The target is the ribosomal processing cysteine protease Prp from Treponema, or possibly one domain of it.

Target sequence: MLLEVGDRGQFLSAVASGHAARGTRGGDVVCAAVSVLLRTAVLGLERLGPQIEAADRGFLSFRVGGCPDSALALLCFTAEFLERGLRTLMQEYPSSVHLCVRRGVVCA

Starting nanobody, numbered sequentially along its chain: QVQLVESGGGLVQSGDSLRLSCTASGRISSHWIIGWYRQAPGKRRELVADILNGKPWNYADSVKGRFTISRDNTKDTVYLQMNSLKPEDTAVYYCNAHDIDLGEQYWGKGTQVTVSS

In silico complex, binder last:
Amino acid sequence: MLLEVGDRGQFLSAVASGHAARGTRGGDVVCAAVSVLLRTAVLGLERLGPQIEAADRGFLSFRVGGCPDSALALLCFTAEFLERGLRTLMQEYPSSVHLCVRRGVVCA
Amino acid sequence: QVQLVESGGGLVQSGDSLRLSCTASGRISSHWIIGWYRQAPGKRRELVADILNGKPWNYADSVKGRFTISRDNTKDTVYLQMNSLKPEDTAVYYCNAHDIDLGEQYWGKGTQVTVSS
């Protein structure tokens, strides 16, 4: 899965596909945990109007369009929270989840 | 496993257009992120544009409004339409395909784009 973070540490986007985790030890648990983490982040960011694409068959992508100054702390927390949660899952289930973090991404 | 071949680079004048193509020789899922990076002499490789699930995903600020990424639905080919080219766009352009499930990345050999003033 992919997490994109801006040059100020703010959350920009997440992309997850759980199809590769099926049939591995704990794969169903990892899929559920990733889904809850990402969907909770979507709910926590709802006032920013996140764009959500293709949320079926274990695929989820979402992104925020901008970072007003009033949202910076929220977006920085979101990025750190998601990374910590996803890395914890990766340590427990290393064959079921892979995390790539793109840092310093410039969104328009 | 997957080979990426870029084409369409060349020498052009400022203000001209070019279209780059990236063709894959293996299976590419629509859930992969496929895109273009560029590297100018003495500079780091930077993301130019990428595409996810058939839709543009990112554009670098420096190319927004001038470049357009697209994917052929019937082929494993991704295009970069580069309009209003500037000397600052001079670089080697690399195709990248990223399997986000396995964390694997595949790189093309690159195609040179040179924009003279």

Every structure and outcome here is a computed prediction, and none comes from an assay.

We begin with H31W+L52E+D101N. The binder's H31 and L52 lie against target F59, with L52 also reaching V15, while its D101 hydrogen-bonds to target S17. The call on predicted affinity is sharply down. The variant has no reliable pose. Putting a charge against V15 and F59 may be costly, but any of the edits could be responsible.

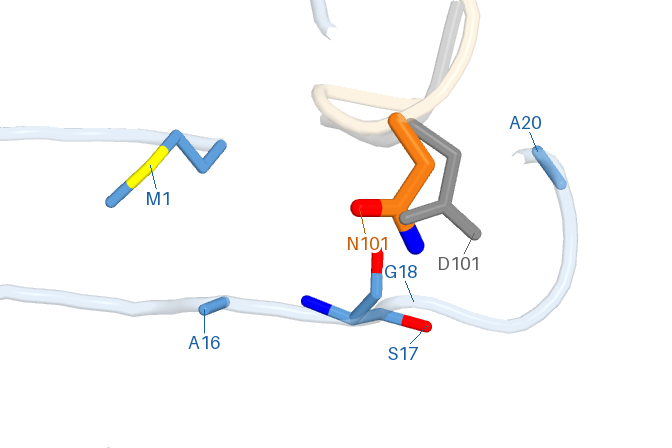
D101N, overlaid on the earlier pose near target S17, G18 and A20, with the old side chain gray, the new one orange and target residues blue. Each close-up shows one of several predicted models, with close polar atoms joined by dashes; the text goes by what most predictions agree on, which may be fewer bonds.

Next comes N58Y+I100V+D101E. The binder's N58, in CDR2, hydrogen-bonds to target E4 and R63. In CDR3, I100 makes a backbone hydrogen bond with target M1 and touches V15, beside D101 on target S17. These edits are predicted to impair binding severely. Again the binder finds no convincing placement. Tyrosine may be unable to replace asparagine's hydrogen bonds, though its effect is not isolated.

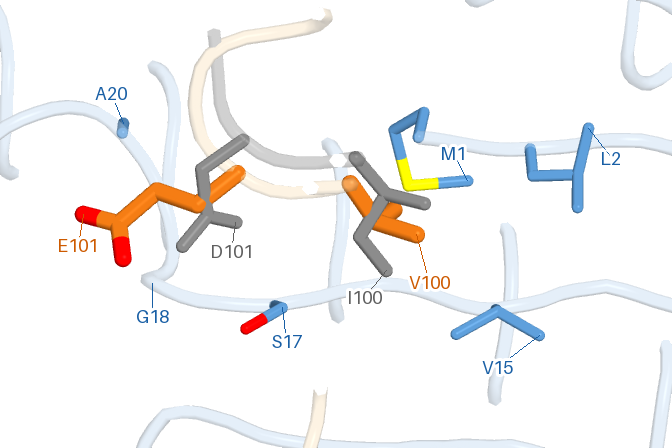
D101E and I100V beside target M1, V15 and S17.

D101Q+L102R+G103A rewrites a stretch of CDR3, where D101 meets target S17 and A20, and L102 and G103 only graze target H98. Predicted affinity improves, and this becomes the working design. Q101 rests on target S17 and G18 and hydrogen-bonds to the backbone of H19. A103 settles against target H98 and L99, while the new arginine stays peripheral. Glutamine's neutral reach and alanine's added methyl are both plausible contributors.

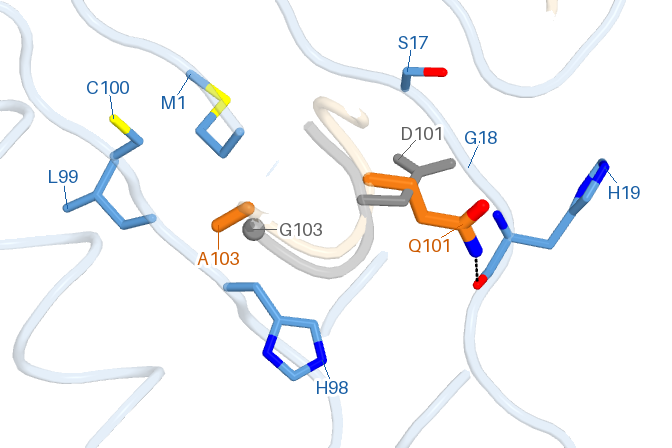
D101Q and G103A with target S17, G18, H19, H98 and L99.

In L52I+R102Y, we change the leucine lying on target V15 and F59 and the arginine that brushes target H98. The variant keeps about the same predicted affinity, so the working design stands. I52 retains F59 but loses V15, Y102 leans on target H98, and the binder's K55 gains a salt bridge to target E53. Small gains and losses may cancel.

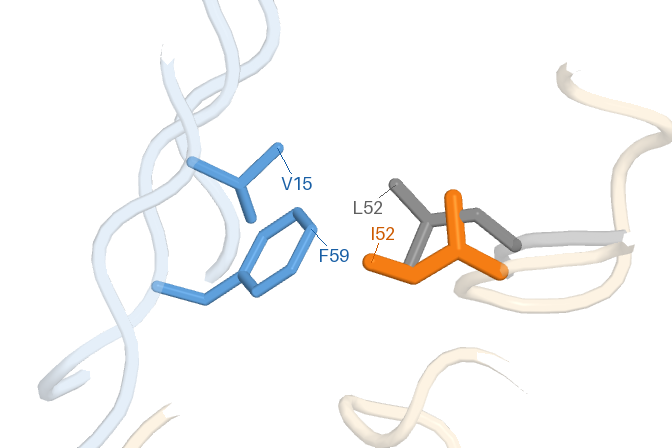
L52I beside target V15 and F59.

Now take H98L+I100V. The binder's H98 touches target C100, and its I100 lies along target M1, V15 and S17. Next to the working design, this variant is predicted to bind better, and we carry it forward. L98 covers target L2 as well as C100. V100 keeps the backbone bond and adds target A16, and A103 now reaches target C100. Leucine probably suits this nonpolar patch, and the smaller valine may let the loop sit closer. Evidently I100V can belong to an improvement, despite its earlier setback in other company.

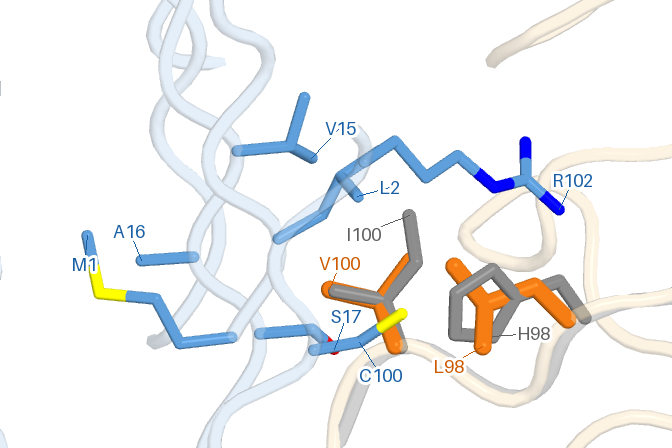
I100V and H98L against target M1, L2, V15, A16 and C100.

D50N+Y59V alters CDR2. D50 forms a salt bridge with target R102 but also sits near the like-charged E4, and the binder's Y59 skims target V106. All told, the variant is expected to bind far more weakly. No dependable pose emerges. Losing the charge may outweigh any relief near E4, or the tyrosine may be supporting the nanobody's own structure.

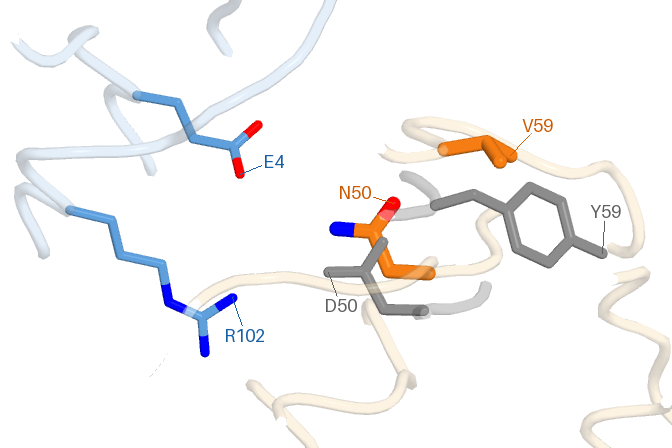
D50N and Y59V, with target E4 and R102.

Q101W+R102N replaces the glutamine on target S17 and G18 and the arginine at the fringe of target H98. Here the call on predicted affinity is down. W101 touches target S17, G18 and H19, while N102 remains marginal. The contacts offer no clear explanation, though a large aromatic ring may be a poor match for this polar edge.

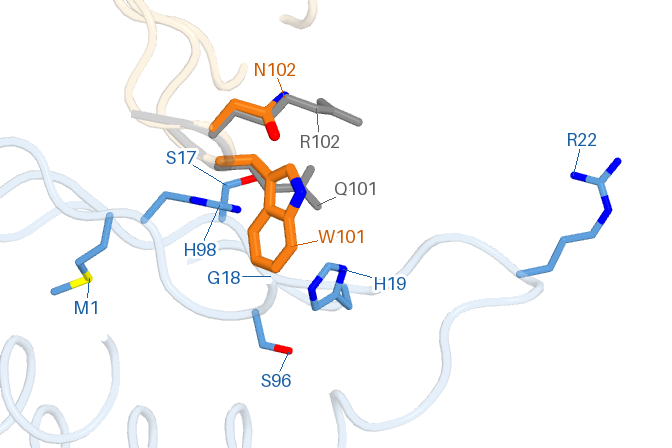
Q101W and R102N near target S17, G18, H19 and H98.

With N58Y+Y59H+V100I, we edit the binder's partner for target E4 and R63, its neighbour beside target V106, and the valine on target M1, V15, A16 and S17. Together they are predicted to impair binding greatly. Y58 loses the hydrogen bonds, H59 has no lasting contact, and I100 gives up A16. The binder's N53 also loses its bond to target E53. Both variants with Y58 fare badly, which suggests that the polar links there matter.

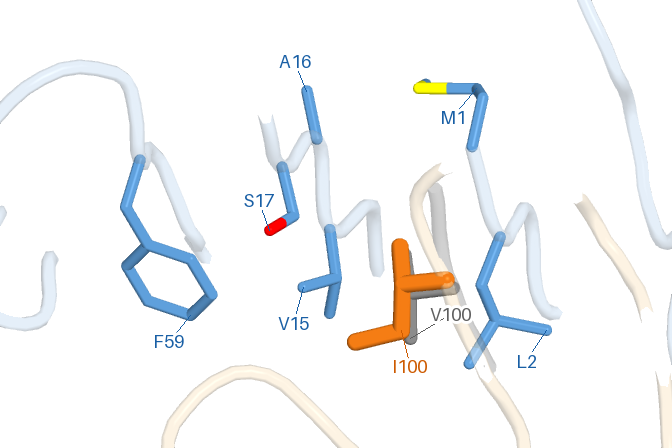
V100I beside target M1, V15, A16 and S17.

N58R+V100L revisits the asparagine bonded to target E4 and R63 and the valine beside target M1. Predicted affinity is roughly retained, and the working design stays. R58 makes a salt bridge with E4 but approaches the positive target R102. L100 keeps the backbone bond, trading target A16 and S17 for F59. The binder's D50 loses its salt bridge, while its framework gains one from R44 to target D7. This looks like an even exchange, and D50's bridge appears dispensable.

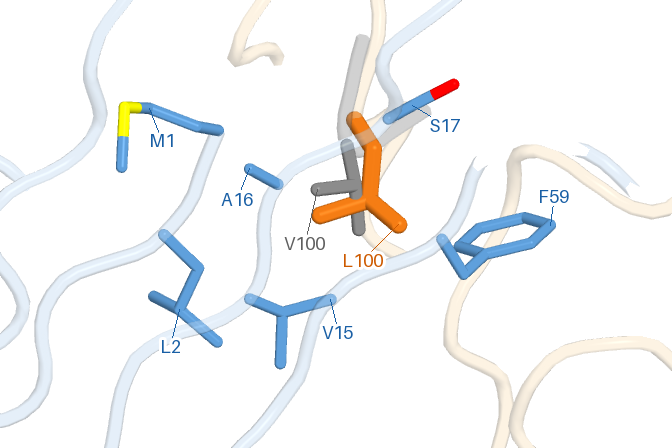
V100L with target M1, V15 and F59.

I33G+N53T changes a CDR1 residue that lightly touches target L2 and R102, and a CDR2 residue that hydrogen-bonds to target E53 and rests on F59. The variant loses much of its predicted affinity. G33 makes no sustained contact, and T53 keeps F59 without the hydrogen bond. The binder's L52 also slips off target F59, and V100 off A16. Glycine may loosen CDR1, or the lost bond may unsettle CDR2.

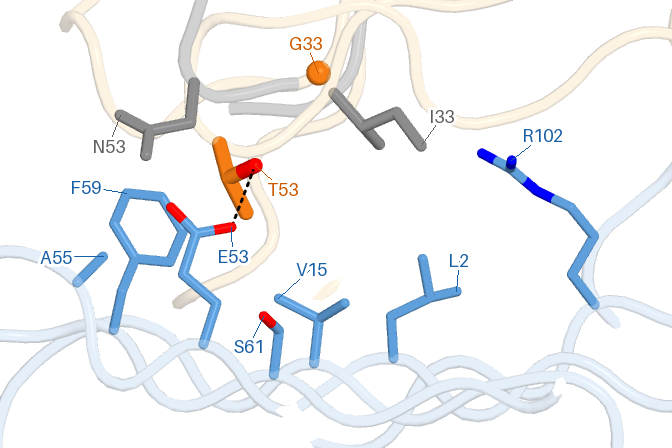
N53T and I33G, with target L2, E53, F59 and R102.

Consider H31Y+L52F+L98P. The binder's H31 and L52 share target F59, and its L98 covers target L2 and C100. Beside the working design, this variant is predicted to bind far worse. It yields no trustworthy pose. Proline could distort the base of CDR3, and the larger rings could crowd F59, but we cannot separate these possibilities.

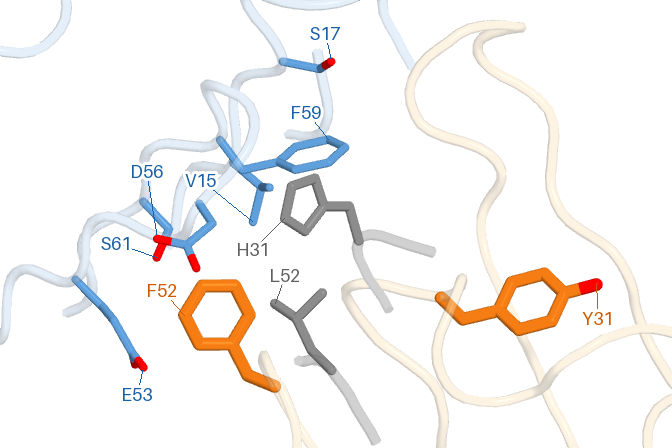
L52F and H31Y around target V15 and F59.

N58H+L98F puts rings in place of the asparagine on target E4 and R63 and the leucine on target L2 and C100. On balance, predicted binding is about the same, so neither edit is kept. H58 preserves a hydrogen bond to E4 and touches target C107, while F98 covers the same patch as leucine. The binder's Y37 and D50 lose their links to target R102. Both new side chains seem able to do the essential job of the old ones.

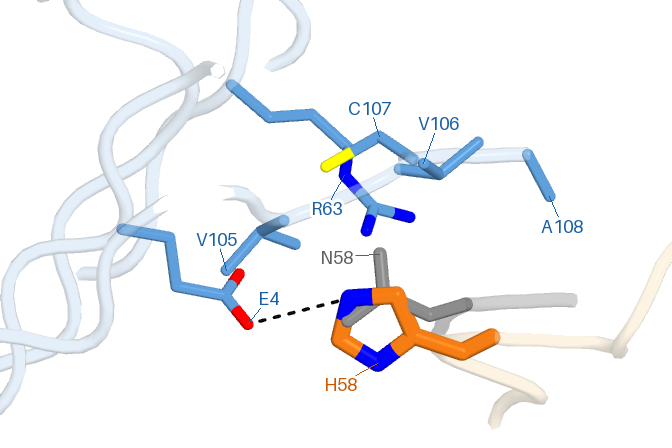
N58H near target E4, R63 and C107.

In L52K+Y59M+R102K, the leucine lies on target V15 and F59, while the tyrosine and arginine only brush target V106 and H98, respectively. The verdict on predicted affinity is down. K52 keeps V15 and forms a salt bridge with target E53, but leaves F59. M59 and K102 remain peripheral, and the binder's V100 loses target A16. An exposed salt bridge may not repay the lost nonpolar packing.

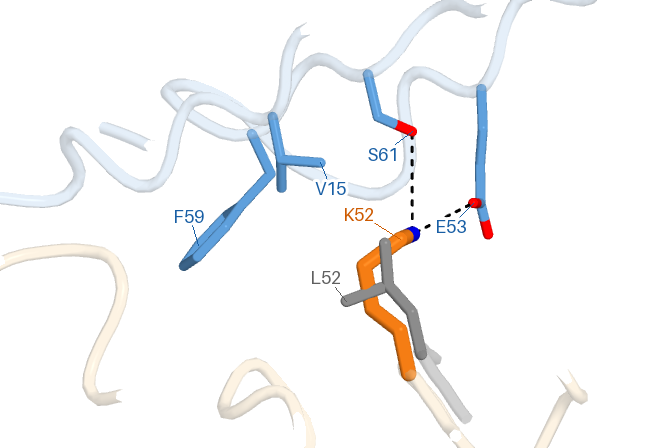
L52K among target V15, E53 and F59.

I33L+V100T edits the isoleucine near target L2 and R102 and the valine spanning target M1 through its backbone and V15, A16 and S17 through packing. These edits have little predicted effect on binding, and the working design is unchanged. L33 stays at the margin. T100 keeps the backbone bond and V15, and hydrogen-bonds to target S17. Threonine is shaped like valine, and its hydroxyl probably compensates for the packing it gives up.

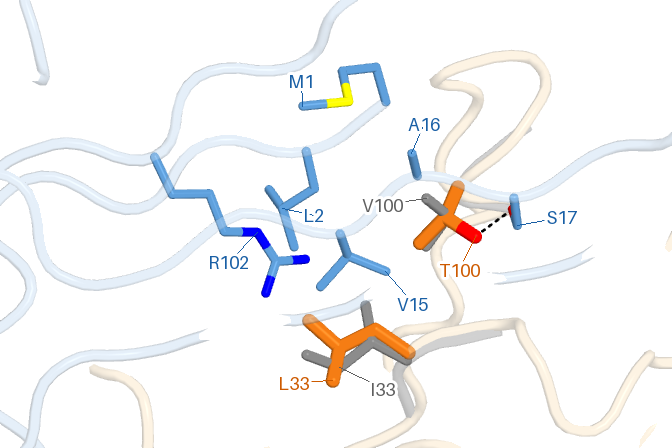
V100T and I33L with target M1, L2, V15, S17 and R102.

D50W+Q101N replaces the aspartate between target E4 and R102 and the glutamine on target S17 and G18. Predicted affinity is greatly diminished. No credible pose is found. Tryptophan may be too bulky for that charged site, but N101 has now appeared in two variants with large losses, so the shorter amide is also suspect.

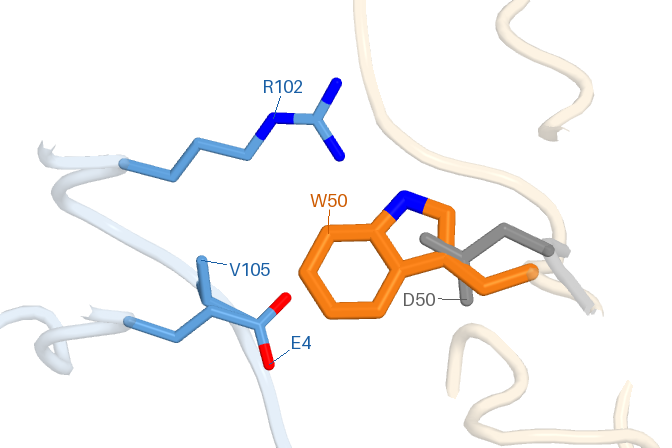
D50W, overlaid on the earlier pose, near target E4 and R102.

Next is N58I+Y59S+A103D. The binder's N58 bonds to target E4 and R63, its Y59 grazes target V106, and its A103 nestles against target H98, L99 and C100. The variant suffers a large loss of predicted affinity. The pose shifts, and V100 loses its backbone bond to target M1. I58 touches target L12, S13 and R63 without hydrogen bonding, S59 makes no stable contact, and D103 hardly engages its patch. Removing a polar partner for E4 and putting a charge where a methyl fitted could both contribute.

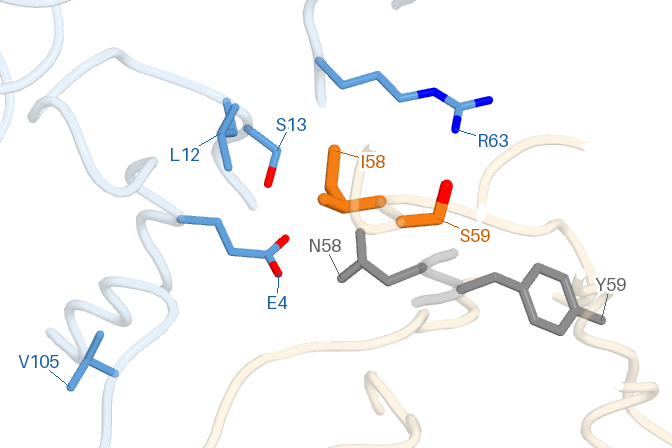
N58I and Y59S, with target E4, L12, S13 and R63.

I33T+L52I+Q105N changes the leucine on target V15 and F59, along with I33 and Q105, which both lightly touch target R102. Compared with the working design, it is predicted to bind about equally well and is not adopted. T33 hydrogen-bonds to target R102, I52 holds both V15 and F59, and N105 only skims target C100. The binder's H31 gains a bond to target S17. Isoleucine again seems an adequate substitute at 52, and the added hydrogen bonds bring no evident net benefit.

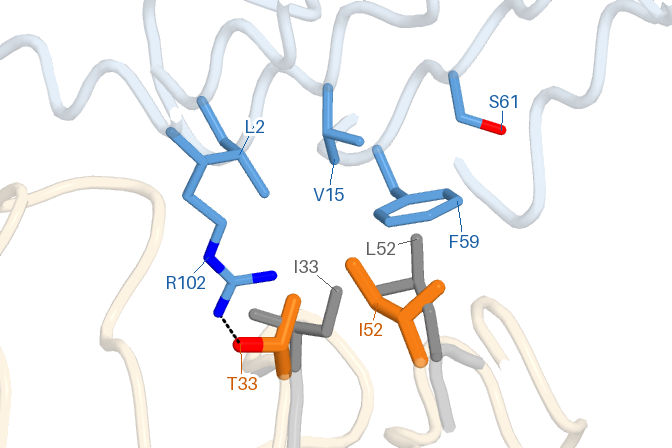
L52I and I33T beside target V15, F59 and R102.

I33L+I34V makes conservative changes in CDR1, where I33 just reaches target L2 and R102, and I34 has no persistent target contact. All told, the variant is predicted to bind more strongly, and it becomes the working design. L33 remains marginal and V34 stays off the interface, while the binder's D50 loses its salt bridge and W57 loses target S13. The contacts do not explain the gain. Altered packing within the nanobody is one possibility.

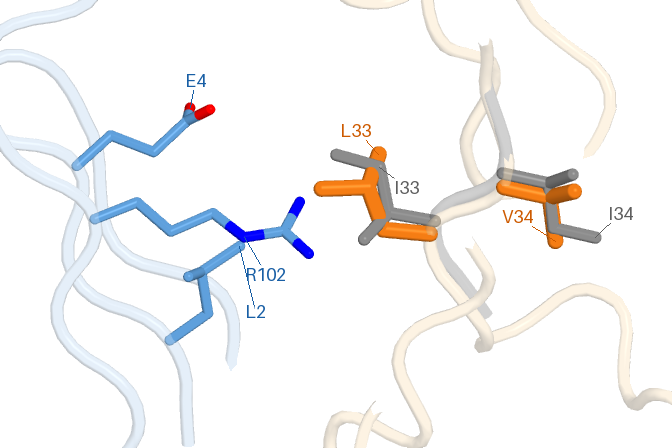
I33L and I34V, with target L2, E4 and R102.

That is the best design overall. It carries I33L+I34V+H98L+I100V+D101Q+L102R+G103A and is predicted to bind far better than the start, with a confidently modelled interface.

Final sequence: QVQLVESGGGLVQSGDSLRLSCTASGRISSHWLVGWYRQAPGKRRELVADILNGKPWNYADSVKGRFTISRDNTKDTVYLQMNSLKPEDTAVYYCNALDVQRAEQYWGKGTQVTVSS

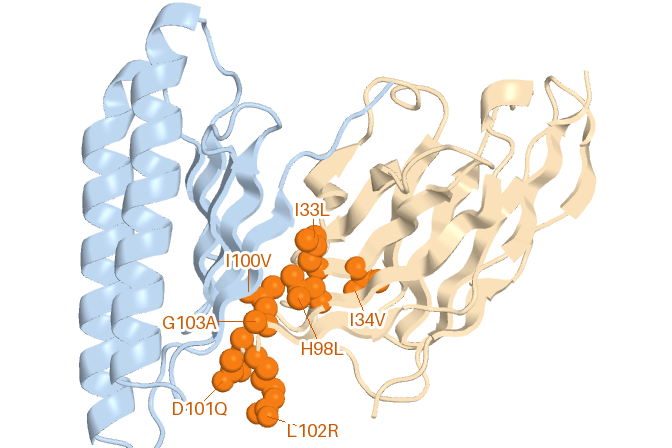
The whole final complex, with the target pale blue, the binder pale orange and the side chains that differ from the start as orange spheres.

So what does this target want? The predictions favor a CDR3 that holds target M1 through the backbone at binder position 100, with valine packing on V15, A16 and S17, though leucine and threonine appear tolerable. They favor leucine, or possibly phenylalanine, at 98 over target L2 and C100, glutamine at 101 against target S17 and G18, and a small alanine at 103 against target H98, L99 and C100.

In CDR2, they favor leucine or isoleucine at 52 on target V15 and F59, with the binder's H31 and N53 alongside. Position 58 seems to need a hydrogen-bond donor that reaches target E4, such as asparagine, histidine or arginine. W57, never edited, also bonds to E4 and lies across target V15, S61 and R63. The binder's Y37, N96 and Q105 supply hydrogen bonds to target R102, and CDR1 does best with L33 and V34 together.

The predictions discourage charge or an aromatic ring at binder position 52, tyrosine or isoleucine at 58, glycine at 33, proline at 98, asparagine, glutamate or tryptophan at 101, and aspartate at 103. Every variant replacing the binder's H31, D50 or Y59 also fares worse. Because these edits all came in combination, they are cautions about groups of changes, and the contribution of each remains an inference.